Student: The target is a DUF4194 domain-containing protein, with the sequence: MFSPEKDLRDLVLEVLKKDPASISGVSRELASRGVKMHRLELTGYLKALADLDILKEKDIKPAKVFSLSGGRDRSLYEMIGGCVNAMPGTATERATIAAYCLQRLFKRAVFDMEVRRCGVDGIVEGRKATPDERADAKSLLTRLGYKVPNSDIPTIVEADLEPLFVRVIADVVVDRFGLRSHAKETVQTKL

The starting binder is: MSYLEIMKLSPEEKEKVADKQIKRLTKGIHKLLKEAGIDVSPEDIEKVLREKFTPQQALVIADILSSMGFSLSPAKIALAVKAASANQ

Predicted structure:
């Protein structure tokens, strides 16, 4: 098995998936998994994750308690969907591109509910995930508080859509950072 | 460089690491946009990134990017964009 090793961020997220925890609670759980951190270093890391809205920090005196951040006013689904919906093509083509983008970003099979959250219609072209692939994808998604219907069997896009993925991500970057006004030529990505 | 290694640095060394990561992200975004046929100067990209990220956020981004391999891929850039969106 040649899976990527989990990084510190993934371990912290696994610890906090179960329950919110204090710095001491996180430290203890990381130590049980072979990761030792000085308390000050862990505190700085958790605070930085909270600053990036990956975690939420709450003062429940005498402790600071961290939990997973559950959501935002605008999500990555909406950013991808906005760019994909501006592309020409059939509903199936747009749904497949959206699924490919999510698959590349999340490195897992993509549920139909996620494509719907992009605001994209159509049937995703690809193969059905295996039971193991589905279990992995479901586990990662439920950590974020999403409910996955039992009838939703996620898809793996096998077509090589990398050029379209690059275009979609470039459009997301331009849109999010307001870079369109800095471009020497107009980007042909929307109506 | 991992976050644990970054935490042991002096304030001056941390500032240099944060600056380096902003410049690295600038180069990656410039390459991505160029591949997509979008011509935006690296100077404009860097200016916008420095407006979006504090030095501490740049250090955390450095840790995230180092754990995701050698080169700055479109997927890594999208994750940085998501992180920037969280602070808006």
């Amino acid at each position: 098995m040649f899976s990527p090793e989990k990084d510190l961020r993934d371990l912290v997220l696994e610890v906090l998936k179960k329950d919110p925890a204090s710095i001491s609670g996180v430290s203890r759980e990381l130590a049980s998994r072979g990761v030792k951190m000085h308390r000050l270093e862990l505190t700085g890391y958790l605070k930085a994750l909270a600053d990036l809205d990956i975690l939420k920090e709450k003062d429940i005196k005498p402790a600071k308690v961290f939990s997973l951040s559950g959501g935002r006013d605008r999500s990555l689904y909406e950013m991808i969907g906005g760019c994909v919906n501006a592309m020409p093509g059939t509903a199936t083509e747009r749904a497949t591109i959206a699924a490919y983008c999510l698959q590349r970003l999340f490195k897992r099979a993509v549920f139909d509910m996620e494509v719907r959250r992009c605001g994209v219609d159509g049937i995703v072209e690809g193969r059905k995930a295996t039971p193991d692939e589905r279990a992995d994808a479901k586990s990662l998604l439920t950590r974020l508080g999403y409910k996955v219907p039992n009838s939703d069997i996620p898809t793996i896009v096998e077509a090589d859509l990398e050029p379209l993925f690059v275009r979609v991500i470039a459009d997301v970057v331009v849109d999010r950072f307001g870079l369109r006004s800095h471009a020497k030529e107009t980007v042909q990505t929307k109506l | 460089m991992s976050y644990l290694e970054i935490m042991k640095l002096s304030p001056e060394e941390k500032e240099k690491v944060a600056d380096k990561q902003i410049k690295r992200l600038t180069k990656g975004i410039h390459k991505l946009l160029k591949e997509a046929g979008i011509d935006v100067s690296p100077e404009d990209i860097e200016k916008v990134l420095r407006e979006k990220f504090t030095p501490q956020q740049a250090l955390v981004i450095a840790d995230i990017l180092s754990s995701m391999g050698f080169s700055l891929s479109p997927a890594k850039i999208a994750l940085a964009v998501k992180a920037a969106s969280a602070n808006q």

All structures and effects on binding discussed here are computed predictions, not laboratory measurements.

What happens with binder Phe53 to Ile and Phe70 to Leu?

Tutor: Neither loop phenylalanine has a consistent target contact. The pair is predicted to be beneficial and becomes the running best. The new side chains also lack consistent contacts, so the cause is unclear, though binder Gln56 gains a hydrogen bond to the backbone of target Gly44.

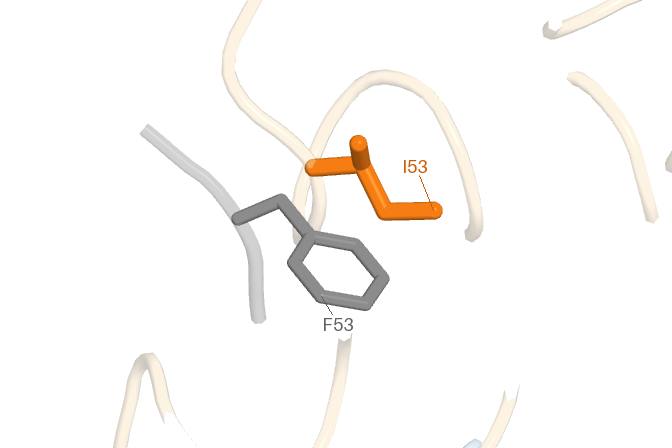
Binder Phe53 to Ile, with the old side chain gray and the new one orange; target residues, blue in close-ups, are too distant to appear here. Here and below, any dashes link polar atoms that lie close in one sampled model; the description keeps to bonds found in a majority of the models.

Student: What about Glu35 to Lys with Pro74 to Glu?

Tutor: Glu35, in helix 2, touches target Val166, and Pro74, in helix 5, touches target Phe165. Predicted binding is improved, and both substitutions are kept. Those contacts persist, while Glu74 adds a salt bridge to target Arg104. That charge pairing plausibly helps, though neither substitution is tested alone.

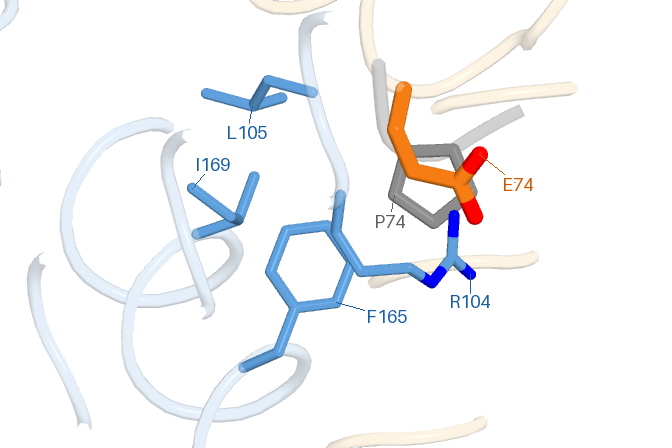
Binder Pro74 to Glu, with target Arg104, Leu105, Phe165 and Ile169.

Student: And Ala75 to Ile with Gln88 to Phe?

Tutor: Ala75, in helix 5, grazes target Leu105, and the terminal Gln88 hydrogen-bonds to target Arg176. This mutant is predicted to be deleterious and is dropped. Neither replacement holds a contact, and the binder shifts position. Crowding at 75 or the lost hydrogen bond could be responsible.

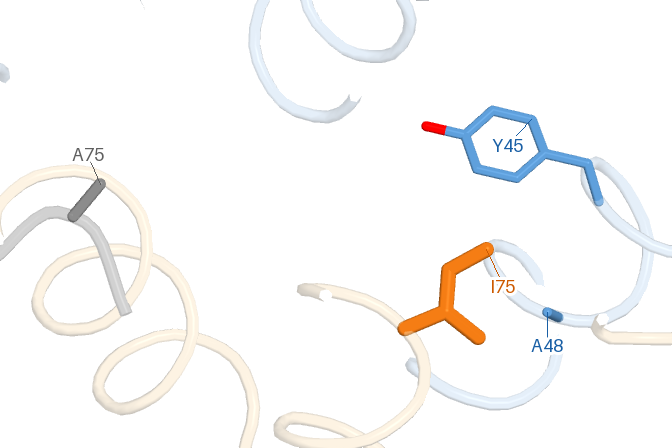
Binder Ala75 to Ile, with the old binder overlaid on the new pose, near target Tyr45 and Ala48.

Student: How does Leu4 to Phe with Gln56 to Asn fare?

Tutor: Leu4, in helix 1, rests against target Leu8, and Gln56, in helix 4, against target Gly44. Predicted binding is reduced, so the running best stands. Phe4 meets target Val35 instead, and Asn56 hydrogen-bonds to the Gly44 backbone. These gains may not repay the lost leucine pairing.

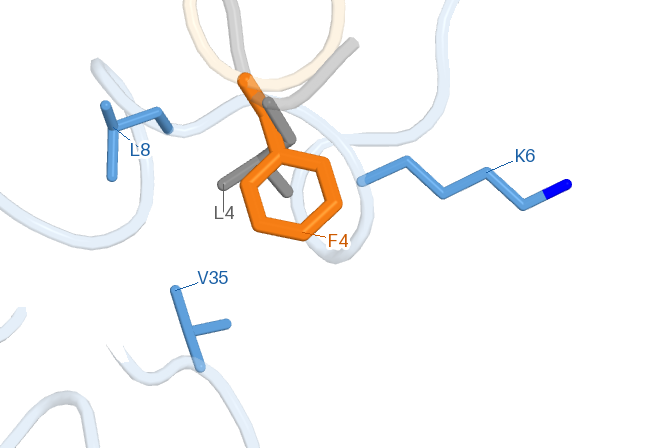
Binder Leu4 to Phe, with target Lys6, Leu8 and Val35.

Student: What comes of Ser66 to Leu and Val81 to Phe?

Tutor: Ser66, in helix 4, has no regular partner, while Val81, in helix 5, sits among target Met79, Val172 and Arg176. The pair is predicted to be strongly deleterious. Leu66 finds no partner, and Phe81 loses Arg176. A rigid ring may fit this site poorly, although Leu66 could share the blame.

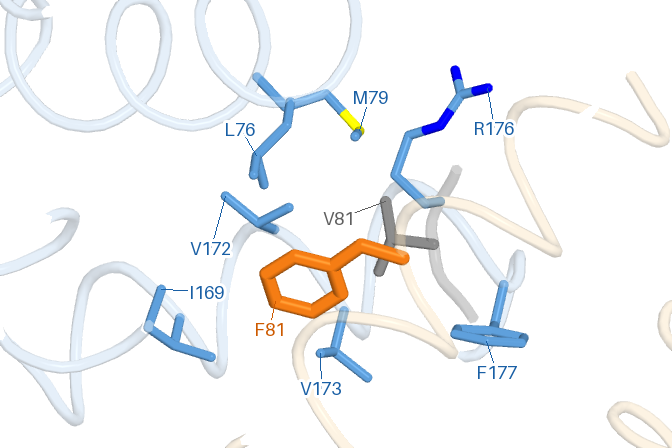
Binder Val81 to Phe, with target residues including Met79, Val172 and Arg176.

Student: And Val48 to Tyr with Lys52 to Trp?

Tutor: Both helix 3 residues touch target Phe177, and Val48 also touches Leu179. Predicted binding is greatly reduced. Tyr48 keeps Leu179 and hydrogen-bonds to target His182, while Trp52 only brushes target Arg176. Both lose Phe177, as does binder Ile53, suggesting that the bulky rings disrupt the cluster around it.

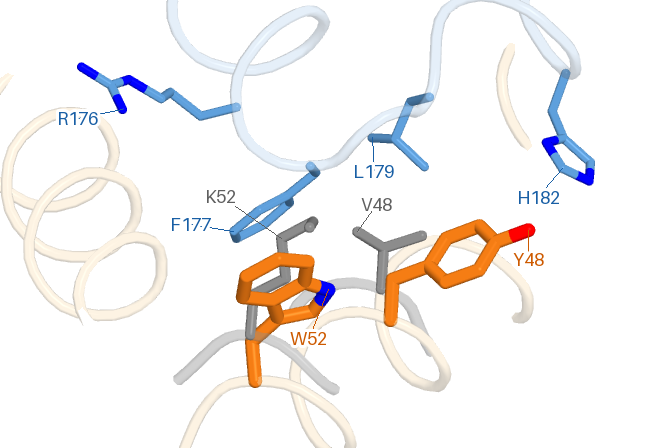
Binder Val48 to Tyr and Lys52 to Trp, with target Arg176, Phe177, Leu179 and His182.

Student: What about Asp39 to Gln with Gln57 to Asn?

Tutor: Loop residue Asp39 pairs backbone to backbone with target Lys184, and Gln57, in helix 4, hydrogen-bonds to target Asp51. The mutant is predicted to be neutral and is not kept. The binder shifts, bringing Asn57 against target Arg176 and Phe177. Gln39 retains the backbone bond, which needs no particular side-chain group.

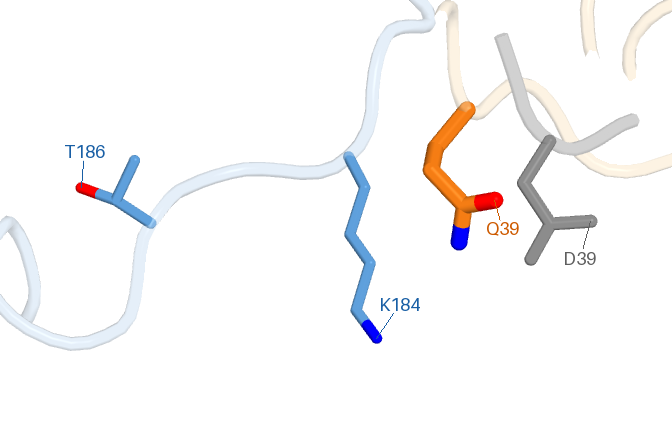
Binder Asp39 to Gln, with target Lys184 and Thr186.

Student: How about Leu33 to Lys and Val48 to Leu?

Tutor: Leu33, in helix 2, lies against target Ala170 and Val174, and Val48 against target Phe177 and Leu179. Predicted binding is sharply reduced. The binder's placement is too uncertain to assign new contacts. Burying lysine's charge on a nonpolar patch is a plausible cost, but Leu48 may contribute.

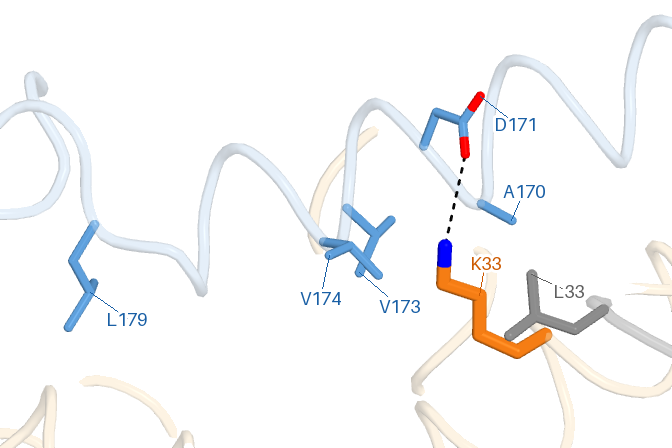
Binder Leu33 to Lys, with target residues including Ala170, Asp171 and Val174.

Student: And Leu32 to Ala with Lys35 to Arg?

Tutor: In helix 2, Leu32 covers target Val166, Ile169 and Ala170, and Lys35 also touches Val166. This pair is predicted to be deleterious. Ala32 scarcely reaches Val166. Arg35 keeps that contact and forms a salt bridge with target Glu162, but approaches the positive target Arg104. Lost hydrophobic burial and repulsion may both matter.

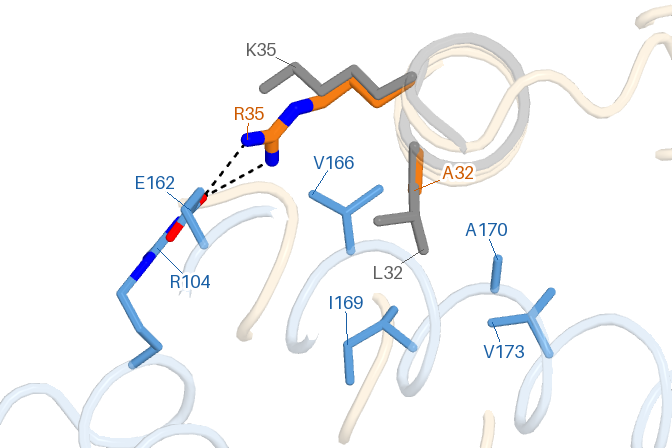
Binder Leu32 to Ala and Lys35 to Arg, with target Arg104, Glu162, Val166, Ile169 and Ala170.

Student: What do Met68 to Leu and Val81 to Leu do?

Tutor: Met68, in helix 4, touches target Arg9 and Leu144, and Val81 touches target Met79, Val172 and Arg176. Predicted binding is improved, making this the running best. Leu68 nestles against target Leu140, Arg143 and Leu144, while Leu81 reaches target Leu76, Val172, Val173, Arg176 and Phe177. Binder Ala75 also gains a backbone hydrogen bond with target Leu105. At 81, leucine may offer more reach than valine without phenylalanine's rigid bulk, though either substitution could carry the gain.

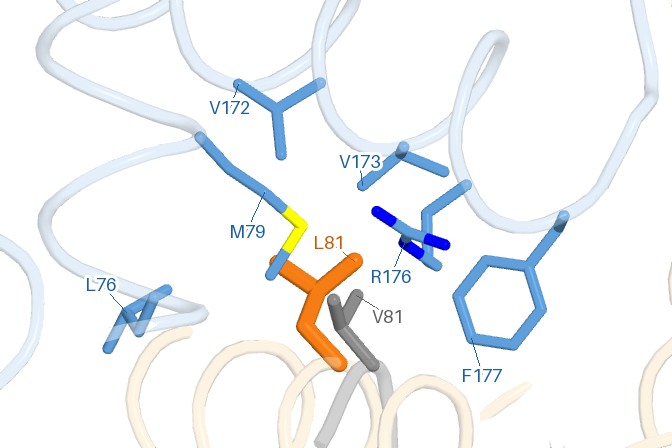
Binder Val81 to Leu, with target Leu76, Met79, Val172, Val173, Arg176 and Phe177.

Student: What about Ile61 to Leu with Ser67 to Glu?

Tutor: In helix 4, Ile61 touches target Leu52, while Ser67 hydrogen-bonds to target Asp7 and Arg9 and, through its backbone, Arg143. The mutant is predicted to be strongly deleterious. Leu61 loses its contact. Glu67 forms a salt bridge with Arg9 but sits near target Asp10, so repulsion and lost contacts probably outweigh that bridge.

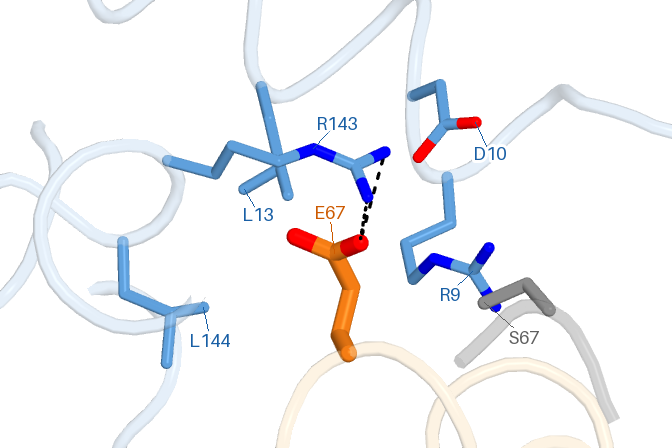
Binder Ser67 to Glu, with the old binder overlaid on the new pose, near target Arg9, Asp10 and Arg143.

Student: And Leu79 to Ile with Asn87 to Phe?

Tutor: These helix 5 residues only skim target Leu52 and Asp51, respectively. Predicted binding is greatly reduced. Ile79 has no lasting contact, and Phe87 settles on Leu52. Elsewhere, binder Met7 loses target Met37 and binder Ile53 loses target Phe177, but the local contacts do not explain so large a drop.

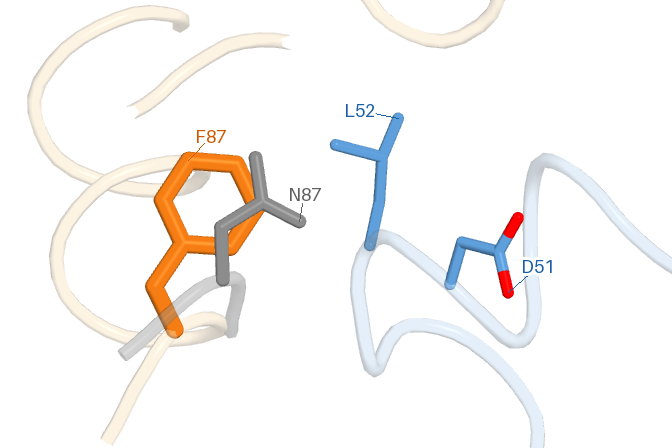
Binder Asn87 to Phe, with target Asp51 and Leu52.

Student: How does Gln57 to Asn fare alongside Leu68 to Glu?

Tutor: Gln57 hydrogen-bonds to target Asp51, and Leu68 contacts target Leu140, Arg143 and Leu144. The combination is predicted to be deleterious. Asn57 keeps the hydrogen bond, while Glu68 trades nonpolar contacts for salt bridges with target Arg9 and Arg143. Since Asn57 appeared in a neutral mutant, albeit in another pose, uncovering the target leucines seems the likelier cost.

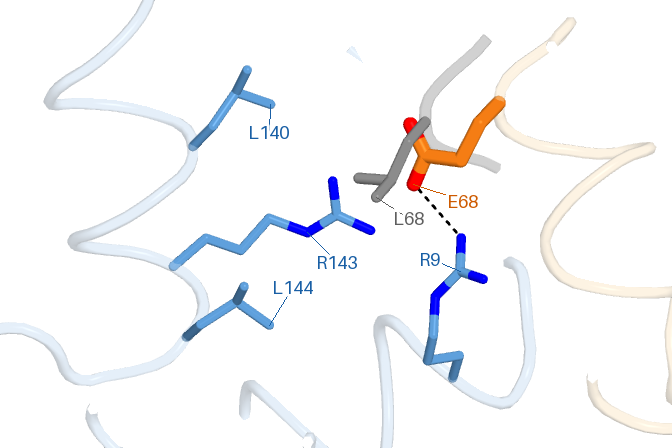
Binder Leu68 to Glu, with target Arg9, Leu140, Arg143 and Leu144.

Student: What about Leu70 to Ile and Leu79 to Tyr?

Tutor: Loop residue Leu70 grazes target Phe106, and Leu79 grazes target Leu52. Predicted binding is essentially unchanged, so the running best stays. Ile70 holds no contact, while Tyr79 meets Phe106. That gain may be offset elsewhere, as binder Leu33 loses target Val174.

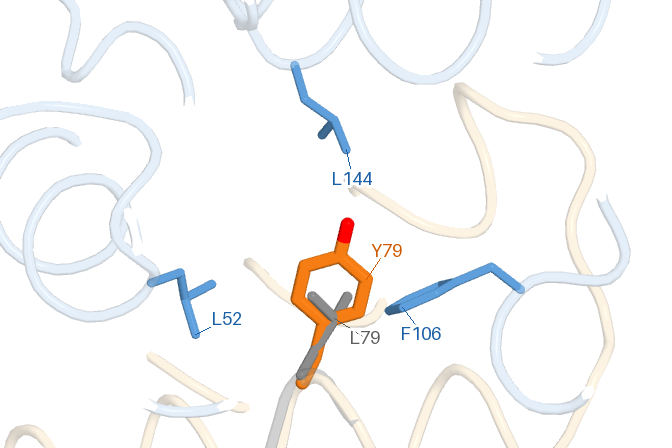
Binder Leu79 to Tyr, with target Leu52, Phe106 and Leu144.

Student: And Tyr3 to Phe with Leu4 to Phe?

Tutor: Both helix 1 residues touch target Leu8, and Tyr3 also contacts target Tyr45 and hydrogen-bonds to target Glu41. This mutant is predicted to be highly deleterious. Phe3 now lies along target Tyr45, Ala48, Leu49 and Leu52, and Phe4 against target Gly44. Removing the hydroxyl while enlarging its neighbor may displace the helix.

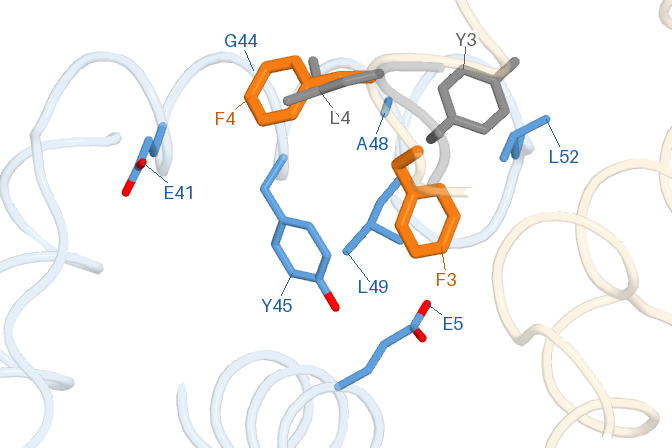
Binder Tyr3 to Phe and Leu4 to Phe, with the old binder overlaid on the new pose, near target Glu41, Gly44, Tyr45 and Ala48.

Student: What follows from Asp39 to Glu and Val40 to Met?

Tutor: In this loop, Asp39 rests on target Lys184 and bonds to its backbone, while Val40 touches target His182 and Ala183. Predicted binding is much reduced. Glu39 keeps only the backbone bond, and Met40 adds target Leu179, but binder Leu33 and Ile38 both lose target Val174. The longer side chains may pry that neighboring patch apart.

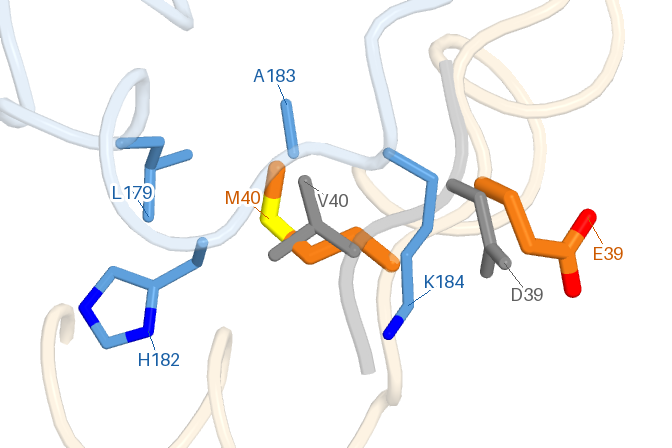
Binder Asp39 to Glu and Val40 to Met, with target Leu179, His182, Ala183 and Lys184.

Student: How about Tyr3 to Phe with Ser67 to Glu?

Tutor: Tyr3 hydrogen-bonds to target Glu41, and Ser67 to target Asp7, Arg9 and Arg143. The pair is predicted to be strongly deleterious. Phe3 stays against target Leu8 and Tyr45 but loses Glu41, while Glu67 loses serine's bonds and approaches the negative Asp7. Both sites appear to favor a hydroxyl, though neither substitution is ever isolated.

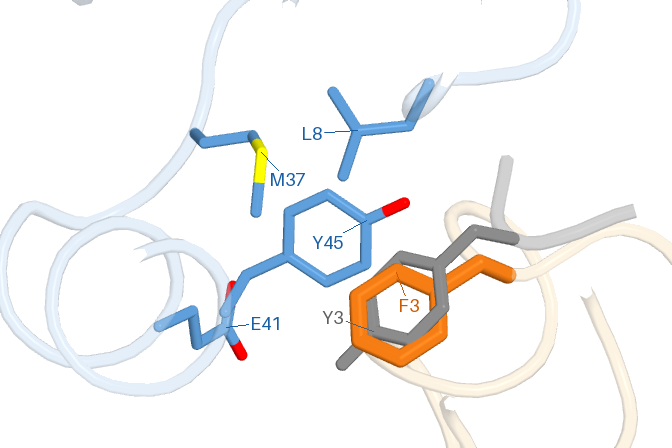
Binder Tyr3 to Phe, with target Leu8, Met37, Glu41 and Tyr45.

Student: Which design is best overall?

Tutor: The one carrying Glu35 to Lys, Phe53 to Ile, Met68 to Leu, Phe70 to Leu, Pro74 to Glu and Val81 to Leu. Its predicted binding is greatly improved over the start, and its interface is modelled with confidence.

Its sequence is: MSYLEIMKLSPEEKEKVADKQIKRLTKGIHKLLKKAGIDVSPEDIEKVLREKITPQQALVIADILSSLGLSLSEAKIALALKAASANQ

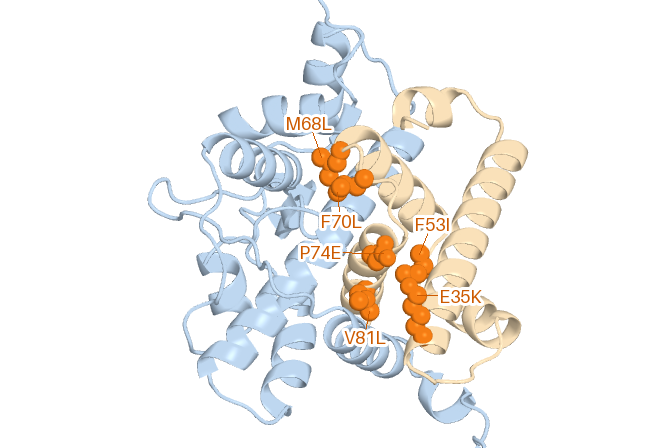
The final complex, with the target pale blue, the binder pale orange and side chains that differ from the start as orange spheres.

Student: What does this target want from a binder?

Tutor: The predictions favor moderately sized aliphatic side chains on its nonpolar patches. Binder Leu32 and Leu33 cover the target helix from Val166 to Val174, binder Val48, Ile53 and Leu81 surround target Phe177, and binder Leu68 covers target Leu140 and Leu144.

They also favor well-matched polar partners: binder Tyr3 with target Glu41, binder Ser67 with target Asp7 and Arg9, binder Glu74 with target Arg104, and the binder's backbone at 39 with target Lys184.

Because the substitutions come in pairs, single-position lessons remain inferences. Still, the predictions argue against aromatic bulk at binder positions 4, 48, 52 and 81, shrinking Leu32, lengthening the side chains at 39 and 40, and placing lysine at 33 or glutamate at 67 or 68. In these models, a new salt bridge accompanies improvement only where the residue also keeps its packing and its neighbors stay hydrophobically engaged.